# Mutating a nanobody against the DNA polymerase V autoproteolytic subunit

The target is the autoproteolytic subunit of bacterial translesion error-prone DNA polymerase V.

Target sequence: MIPYEIEDNLSTENWMVGDVKAGFPSPAEDIHEKLDLIKLLVRNPASTFFFRIDGVSMVDAAMDEGDIIIVDRSIEPYNGCLAVCFIDGGYTVKRVEIHGKELHLLPANESNRSYKPIIVTPDNQFMVWGLVTYVIKKV

Starting nanobody, numbered sequentially along the chain: DVQLQESGGGLVQAGGSLRLSCAASGSSLRFFTVGWWRQAPGKEREFVARIFLSYFTQLADSVKGRFTISIDSAENTLALQMNRLKPEDTAVYYCFAFDGEKYWGQGTQVTVSS

Here is the predicted structure of the unmutated complex.
């Protein structure tokens, strides 16, 4: 899994954005705002990276194989954050949790219990590389 | 890339205290796992302490209860408070940063006399 950097020479400002209520149509005249998708999704381009999800260990966190995740390295990690982690030579997506004196990297796939928590020890080459802010799914 | 510079080493009597500091330049420490390693003469470099999430720490068993690691994100510095020092703590102490690549400072000598 290799991060992708964004190219900043493309314009995505095309359509107006409005609120849509569940169950009832909104009047068309309420949809008058322009949307810049890159500006919406990317607060800090220099710290923002994209990963493609490879595997199913995080499906219960709404990340399916082939999804694109947006990762922001400018956000300080916190207990319970969903993050790309570097561990022992590879990138992986996990929920990072503190359990007493242990740092746990949790999968999110309850239907496949072969995905097990990783307990981070001093023997691991480890970092919380960046926080996941968005998942882009093709439906 | 990050450049690391240690300071605060020196000679101290057993039972005394020292505070090591590591100034980082070229990149913010938040992009790295940061910590301290040490190397005594004739021995391999060994783990001392590292810090995650600004407050979660892991320490070597030999220094637990005596050493405290901390990070100052605003000053981009890493600190190691060493209390109740023992002659066995005598070593060159290295600031360490990791982002998939390993980065080391030049080291600072700590000598604990009996």
């Amino acid at each position: 899994m290799i991060p992708y950097e964004i190219e900043d020479n493309l314009s995505t400002e095309n359509w107006m954005v409005g609120d849509v209520k569940a169950g009832f149509p909104s009047p068309a005249e309420d949809i008058h705002e322009k949307l810049d998708l890159i500006k919406l999704l990317v607060r800090n381009p220099a710290s923002t990276f994209f990963f493609r999800i490879d595997g199913v260990s995080m499906v219960d966190a709404a990340m399916d194989e082939g999804d694109i995740i947006i990762v922001d390295r400018s956000i300080e990690p916190y207990n319970g954050c969903l993050a790309v982690c570097f561990i022992d030579g590879g990138y992986t997506v996990k929920r990072v949790e503190i359990h007493g004196k242990e740092l746990h990297l949790l999968p999110a796939n309850e239907s496949n219990r072969s995905y097990k928590p990783i307990i981070v020890t001093p023997d691991n080459q480890f970092m919380v590389w960046g926080l996941v802010t968005y998942v882009i799914k093709k439906v | 890339d990050v450049q690391l510079q240690e300071s605060g080493g020196g000679l101290v009597q057993a039972g005394g205290s020292l505070r090591l500091s590591c100034a980082a330049s070229g990149s913010s420490l938040r992009f790295f796992t940061v910590g301290w390693w040490r190397q005594a003469p004739g021995k391999e470099r060994e783990f001392v302490a590292r810090i995650f999430l600004s407050y979660f720490t892991q320490l070597a068993d030999s220094v637990k209860g005596r050493f405290t690691i901390s990070i100052d994100s605003a000053e981009n510095t890493l600190a190691l408070q060493m209390n109740r020092l023992k002659p066995e703590d005598t070593a060159v102490y290295y600031c360490f940063a990791f982002d998939g690549e390993k980065y080391w400072g030049q080291g600072t000598q700590v000598t604990v006399s009996s």

Every structure and outcome here is a model's prediction, not a lab measurement.

## Step 1: F52L

For F52L, the binding prediction points upward. In the binder's CDR2, leucine rests against the target's Leu103 and Phe126, just as phenylalanine did. Next door, binder Leu53 shifts from target Ile98 to Val96 and Leu103, while binder Phe31 and Ser54 lose hydrogen bonds. The smaller side chain may let the loop settle more snugly into this hydrophobic patch. Leu52 is carried forward.

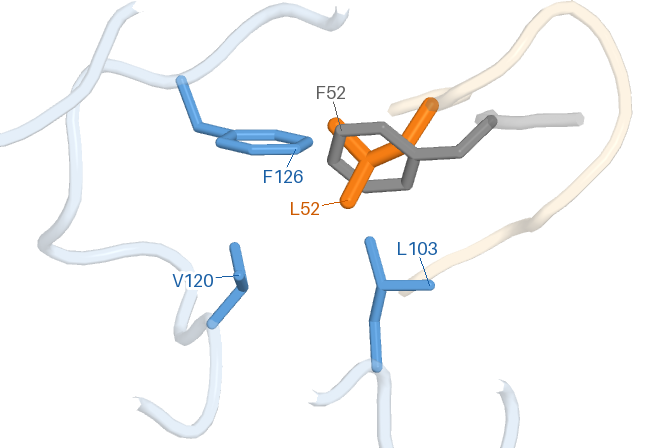
F52L beside target Leu103, Val120 and Phe126, with the old side chain in gray, the new one in orange and target residues in blue. In every panel, a dashed line is a polar contact in that particular model; a bond that most other predictions lack is treated as absent in the text.

## Step 2: F56I

F56I seems to hurt predicted binding. The ring of Phe56, also in CDR2, lies across target Ile98, Lys101, Glu102 and Leu103, whereas isoleucine reaches only Ile98 and Lys101. Both side chains are hydrophobic, so the difference probably lies in how much of this surface a broad, flat ring covers. Phe56 stays.

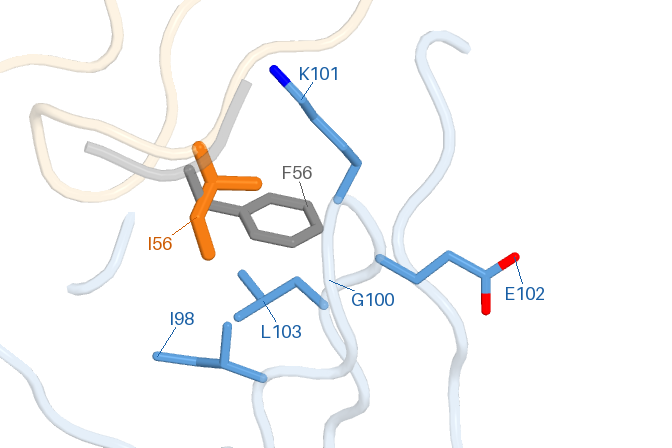
F56I with target Ile98, Lys101, Glu102 and Leu103.

## Step 3: F31A, L53M, F56V and D99E

Carrying F31A, L53M, F56V and D99E, the binder is predicted to bind far more weakly than the best design so far. In CDR1, Ala31 gives up phenylalanine's contact with target Arg73, and in CDR2, Val56 loses target Lys101 and Glu102. Meanwhile, Met53 adds target Tyr78, and Glu99 in CDR3 leans more firmly on target Met127. Losing the ring at 56 is a plausible contributor, but the effects cannot be separated. All four are dropped.

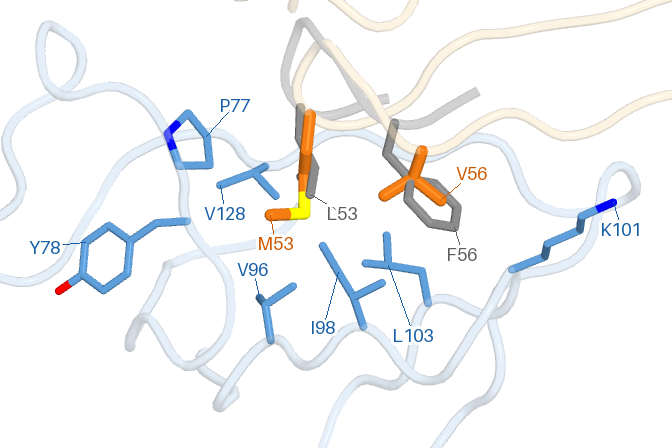
L53M and F56V among target Pro77, Tyr78, Val96, Ile98 and Leu103.

## Step 4: G100P and K102N

After the CDR3 mutations G100P and K102N, the modelled interface is plausibly more stable. Gly100 only grazed target Phe86 and Met127, while proline sits against both and reaches Trp129. Its ring supplies nonpolar surface and may also stiffen the loop. Binder Asn102, like the lysine before it, just brushes target Gln125. The contacts point toward proline, though this step tests only the pair. Both are kept.

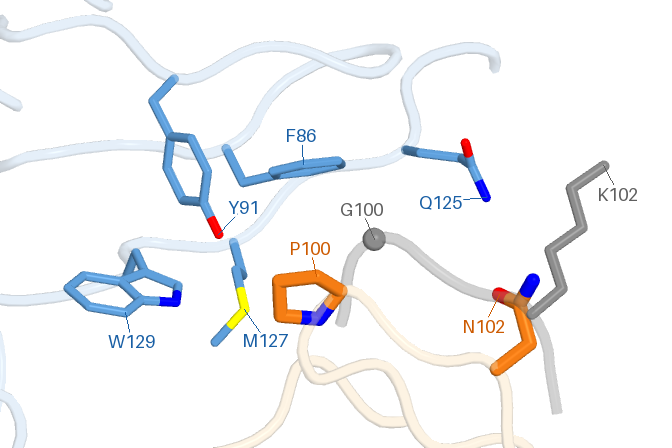
G100P and K102N near target Phe86, Gln125, Met127 and Trp129.

## Step 5: Y55S

Y55S has essentially no effect on predicted binding. Tyr55 in CDR2 donated or accepted a hydrogen bond at the backbone of target Asn79 and lay against target Ile98, whereas serine makes no lasting contact. Those interactions apparently add little on balance. The best design so far keeps its tyrosine.

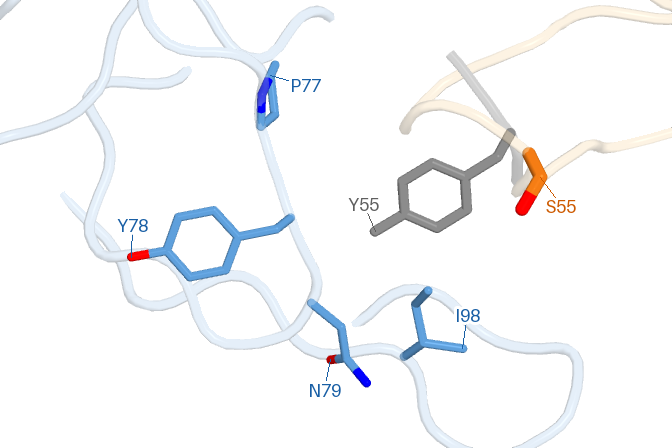
Y55S beside target Asn79 and Ile98.

## Step 6: R30D

With R30D, the binding prediction stays about level. Arg30 in CDR1 formed a salt bridge with target Glu76, and aspartate has no stable partner. Even reversing the charge costs little, perhaps because water competes well for charged groups at a protein's surface. The mutation is not adopted.

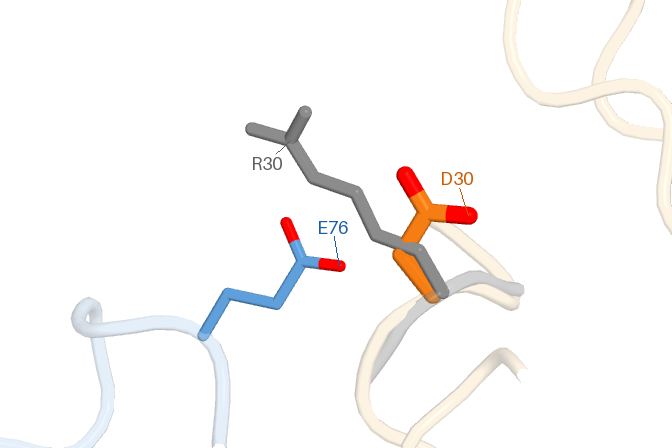
R30D next to target Glu76.

## Step 7: F31L

F31L seems neutral for predicted binding. By now, Phe31 in CDR1 only skims target Arg73, Ser74, Glu76 and Met127, and leucine makes similarly faint contact with Arg73 and Met127. A ring so loosely engaged probably has little to lose. The best design so far is unchanged.

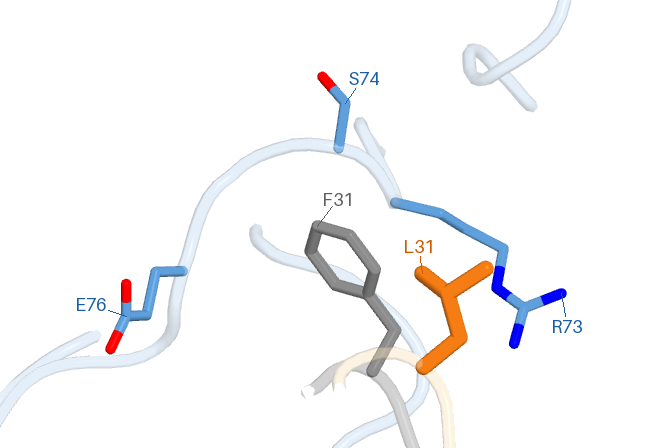
F31L near target Arg73, Ser74 and Glu76.

## Step 8: Y55D

Carrying Y55D, the binder improves in predicted binding over the best design so far. Aspartate loses tyrosine's hydrogen bond to target Asn79 and only brushes target Ile98, and binder Leu53 and Gln58 also shed contacts. None of this explains the gain. Since serine was neutral here, removing the ring is evidently not enough, and aspartate's charge or its effect on the loop's shape may matter. Asp55 is carried forward.

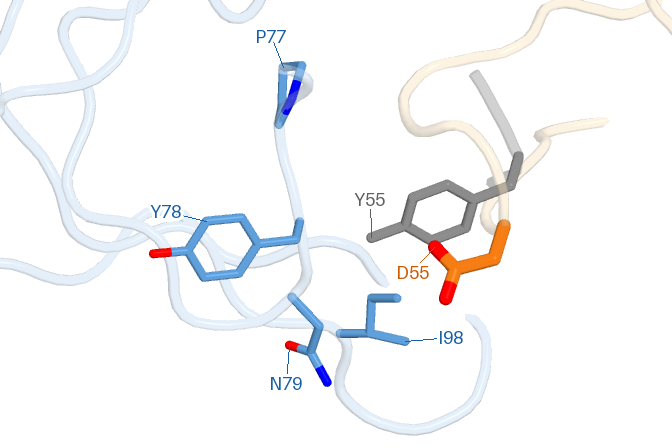
Y55D alongside target Pro77, Tyr78, Asn79 and Ile98.

## Step 9: R30T, F31Y, L52M and F56A

After R30T, F31Y, L52M and F56A, the modelled interface is plausibly less stable. In CDR1, Thr30 is as disengaged as Arg30 is at this stage, and Tyr31 meets target Ser74. In CDR2, Met52 extends to target Val120, but Ala56 loses target Lys101 and Glu102. Even a new salt bridge from binder Asp99 to target Arg73 does not rescue the set. The missing ring at 56 is again a suspect, though it is not isolated. None of the four is kept.

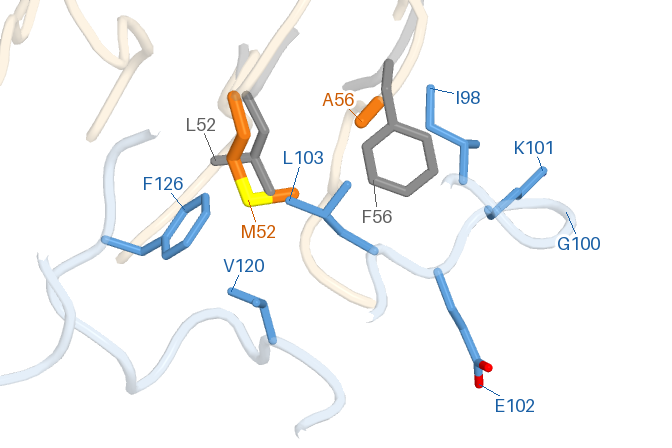
F56A and L52M with target Ile98, Lys101, Glu102, Leu103, Val120 and Phe126.

## Step 10: F31L, F32M, R50Q and F98I

Together, F31L, F32M, R50Q and F98I are favorable for predicted binding. In CDR1, Leu31 settles against target Ser74 and Met32 lightly meets target Met127. In CDR2, Gln50 gives up arginine's hydrogen bonds to the backbone of target Thr121 and Asn124. In CDR3, the binder's new Ile98 keeps target Gln125 and trades Phe86 and Phe126 for Met127.

Nearby, binder Thr33 also gains Met127, binder Arg30 meets target Glu76, and binder Asp99 forms a salt bridge with target Arg73. A closer fit around Met127 may outweigh the lost hydrogen bonds, but no single mutation can take the credit, and F31L alone was neutral earlier. All four are carried forward.

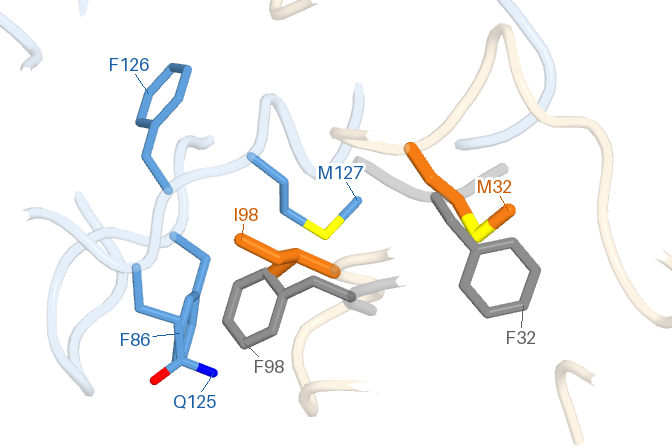
F98I and F32M near target Phe86, Gln125, Phe126 and Met127.

## Step 11: L52R

For L52R, the binding prediction points sharply downward. Arginine keeps target Phe126 and makes hydrogen bonds to the backbone of Thr121, Pro122 and Asn124, but it abandons Leu103. Binder Gln58 loses its hydrogen bond to target Val120, and binder Thr33 and Ile98 slip off target Met127. A long, charged side chain probably fits this hydrophobic patch too poorly for new hydrogen bonds to compensate. Leu52 stays.

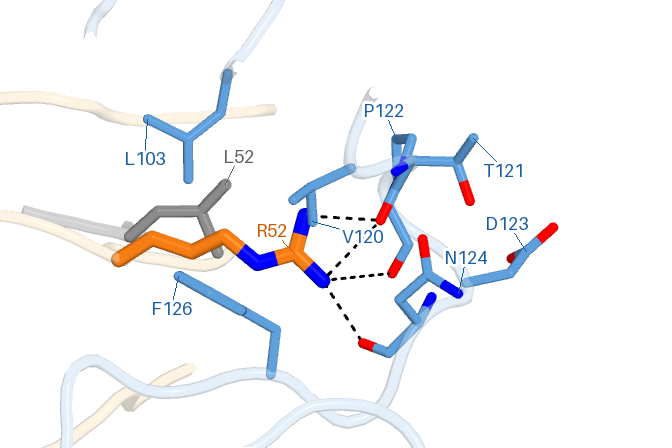
L52R among target Leu103, Thr121, Pro122, Asn124 and Phe126.

## Step 12: P100G

P100G seems to hurt predicted binding. Pro100 in CDR3 nestles against target Phe86 and Met127, with a backbone hydrogen bond to Gln125. Glycine loses that bond and only skims Phe86, Tyr91 and Met127. Because binder Asn102 remains in place, this reversal isolates the proline and supports the idea that its packing or rigidity helped in step 4. Pro100 stays.

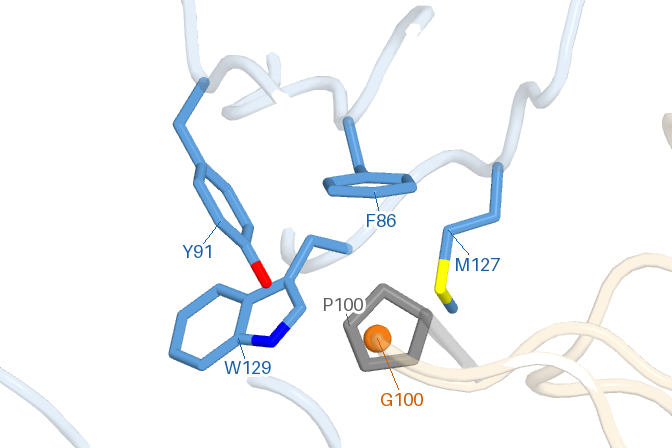
P100G beside target Phe86, Tyr91, Met127 and Trp129.

## Step 13: T33M

Carrying T33M, the binder is heavily impaired in predicted binding relative to the best design so far. Thr33 in CDR1 hydrogen-bonds to the backbone of target Phe126 and touches Met127. Methionine keeps only the Met127 contact, and binder Gln58 also loses its bond to target Val120. This spot likely needs a short side chain whose hydroxyl can pair with the target's strand. Thr33 is retained.

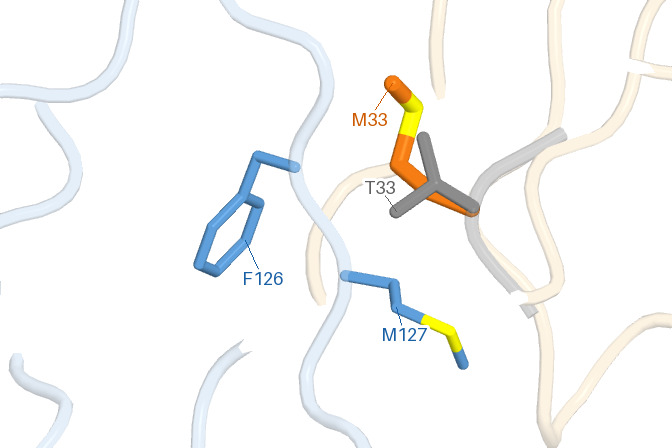
T33M against target Phe126 and Met127.

## Step 14: L53G and Q58W

After L53G and Q58W, both in CDR2, the modelled interface is plausibly less stable. Leu53 filled the space between target Pro77, Val96 and Leu103, while glycine merely grazes Glu76. Trp58 preserves the hydrogen bond to target Val120 and adds packing against Leu103, Val120 and Pro122. Binder Lys64 also ends up near the like-charged target Lys101. The vacated hydrophobic space is a likely cost, but tryptophan's own effect is unknown. Both are dropped.

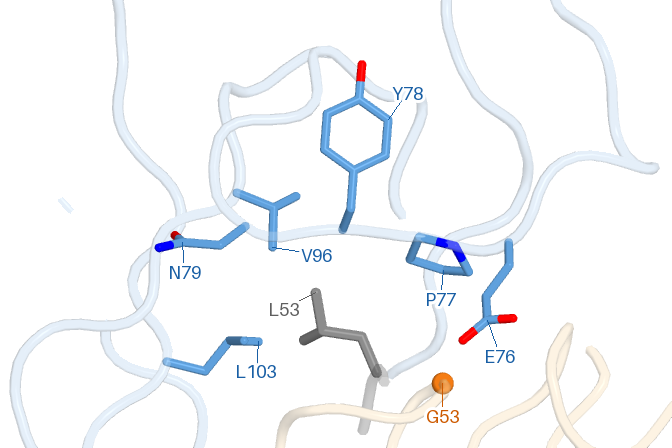
L53G with target Glu76, Pro77, Val96 and Leu103.

## Step 15: F56G

F56G is strongly unfavorable for predicted binding. Of the target surface that the ring covered, from Ile98 across Lys101, Glu102 and Leu103, glycine retains only a trace of contact with Ile98. Over in CDR3, the binder's own Ile98 loses target Met127. Together with F56I, this suggests that a smaller hydrophobic side chain only partly replaces the ring, and that having none costs much more. Phe56 stays.

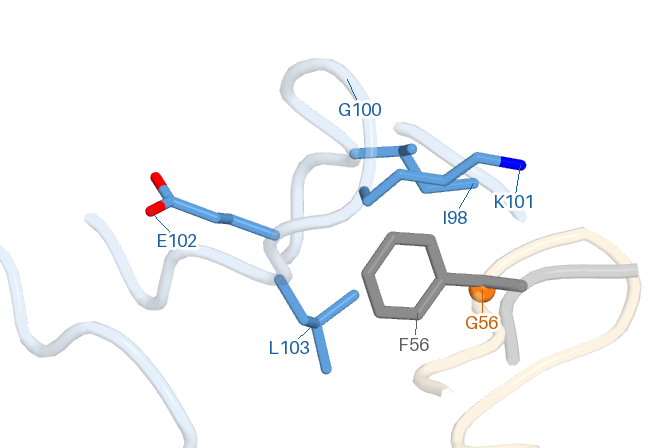
F56G facing target Ile98, Lys101, Glu102 and Leu103.

## Step 16: R30Y and L52Y

With R30Y and L52Y, the binding prediction heads downward. Tyr30 lies against target Glu76 much as arginine did. Tyr52 keeps target Leu103 and Phe126 and adds Val120, but neighboring binder Leu53 loses Leu103. That echoes step 1, where Leu53 reached Leu103 only once the ring at 52 was gone. Crowding is a reasonable guess, although Tyr30 may contribute too. Neither mutation is kept.

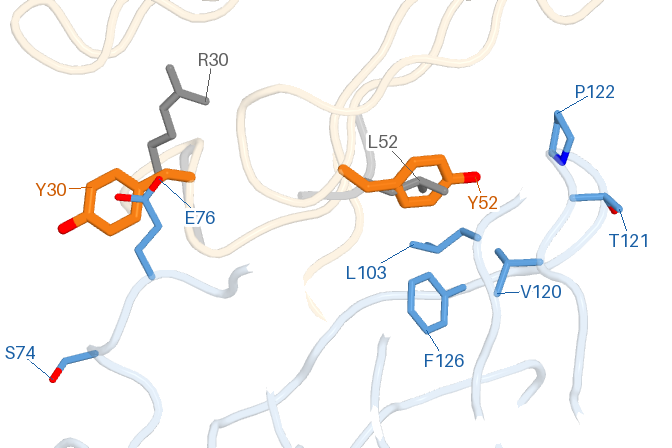
L52Y and R30Y near target Glu76, Leu103, Val120 and Phe126.

## Step 17: L31Y and D99N

L31Y and D99N together seem to hurt predicted binding. In CDR1, tyrosine swaps leucine's firm contact with target Ser74 for several glancing ones. In CDR3, neutral Asn99 makes a hydrogen bond to target Arg73 in place of aspartate's salt bridge, and both it and binder Ile98 lose target Met127. The lost charge pairing and the looser packing could each be responsible. Leu31 and Asp99 remain.

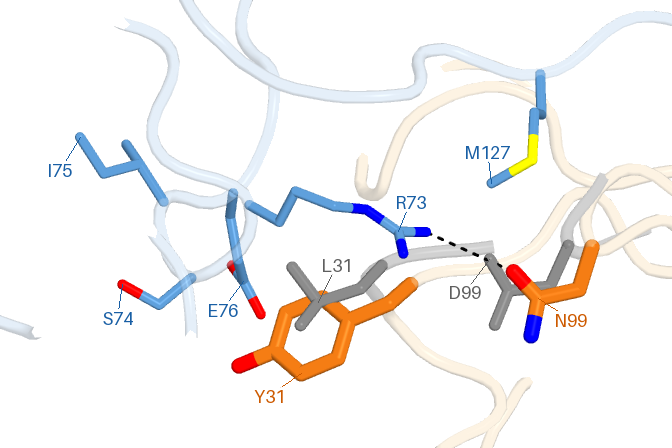
L31Y and D99N with target Arg73, Ser74, Glu76 and Met127.

## What this target wants from a binder

The best design overall comes from step 10 and carries F31L, F32M, R50Q, F52L, Y55D, F98I, G100P and K102N. It is predicted to bind far better than the starting nanobody, with a confidently modelled interface.

Final sequence: DVQLQESGGGLVQAGGSLRLSCAASGSSLRLMTVGWWRQAPGKEREFVAQILLSDFTQLADSVKGRFTISIDSAENTLALQMNRLKPEDTAVYYCFAIDPENYWGQGTQVTVSS

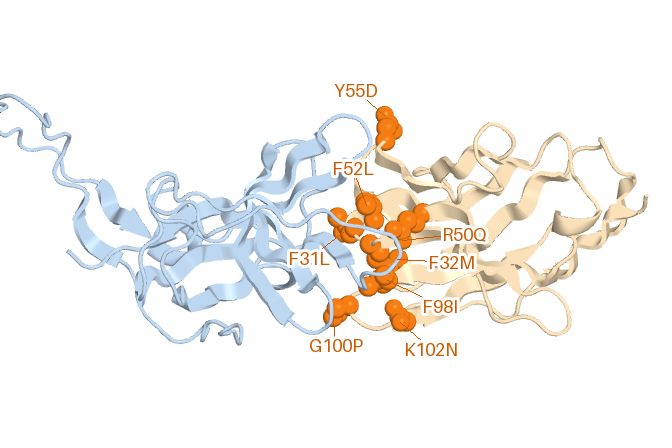
The whole final complex, with the target in pale blue, the binder in pale orange and side chains that differ from the start as orange spheres.

The predictions favor hydrophobic CDR2 side chains of the right shape around target Leu103. That means a compact leucine at binder position 52 against target Phe126, a broad phenylalanine at 56 across target Ile98 and residues 101 to 103, and probably leucine at 53 against target Pro77 and Val96. Binder Gln58 adds a hydrogen bond to the backbone of target Val120.

Around target residues 125 to 127, they favor a small hydrogen-bonding threonine at binder position 33 and proline at 100. Binder Ile98 and Asp99 also meet target Met127, and Asp99 pairs with target Arg73, though neither is tested alone. Aspartate at binder position 55 is favored for reasons the contacts do not reveal, while 30 and 31 tolerate the single mutations tried.

The predictions argue against arginine or an aromatic ring at binder position 52, a smaller side chain at 56, a long nonpolar one at 33, and glycine at 100. They also caution against judging a mutation by its new contacts alone, since those can come at the expense of neighboring ones.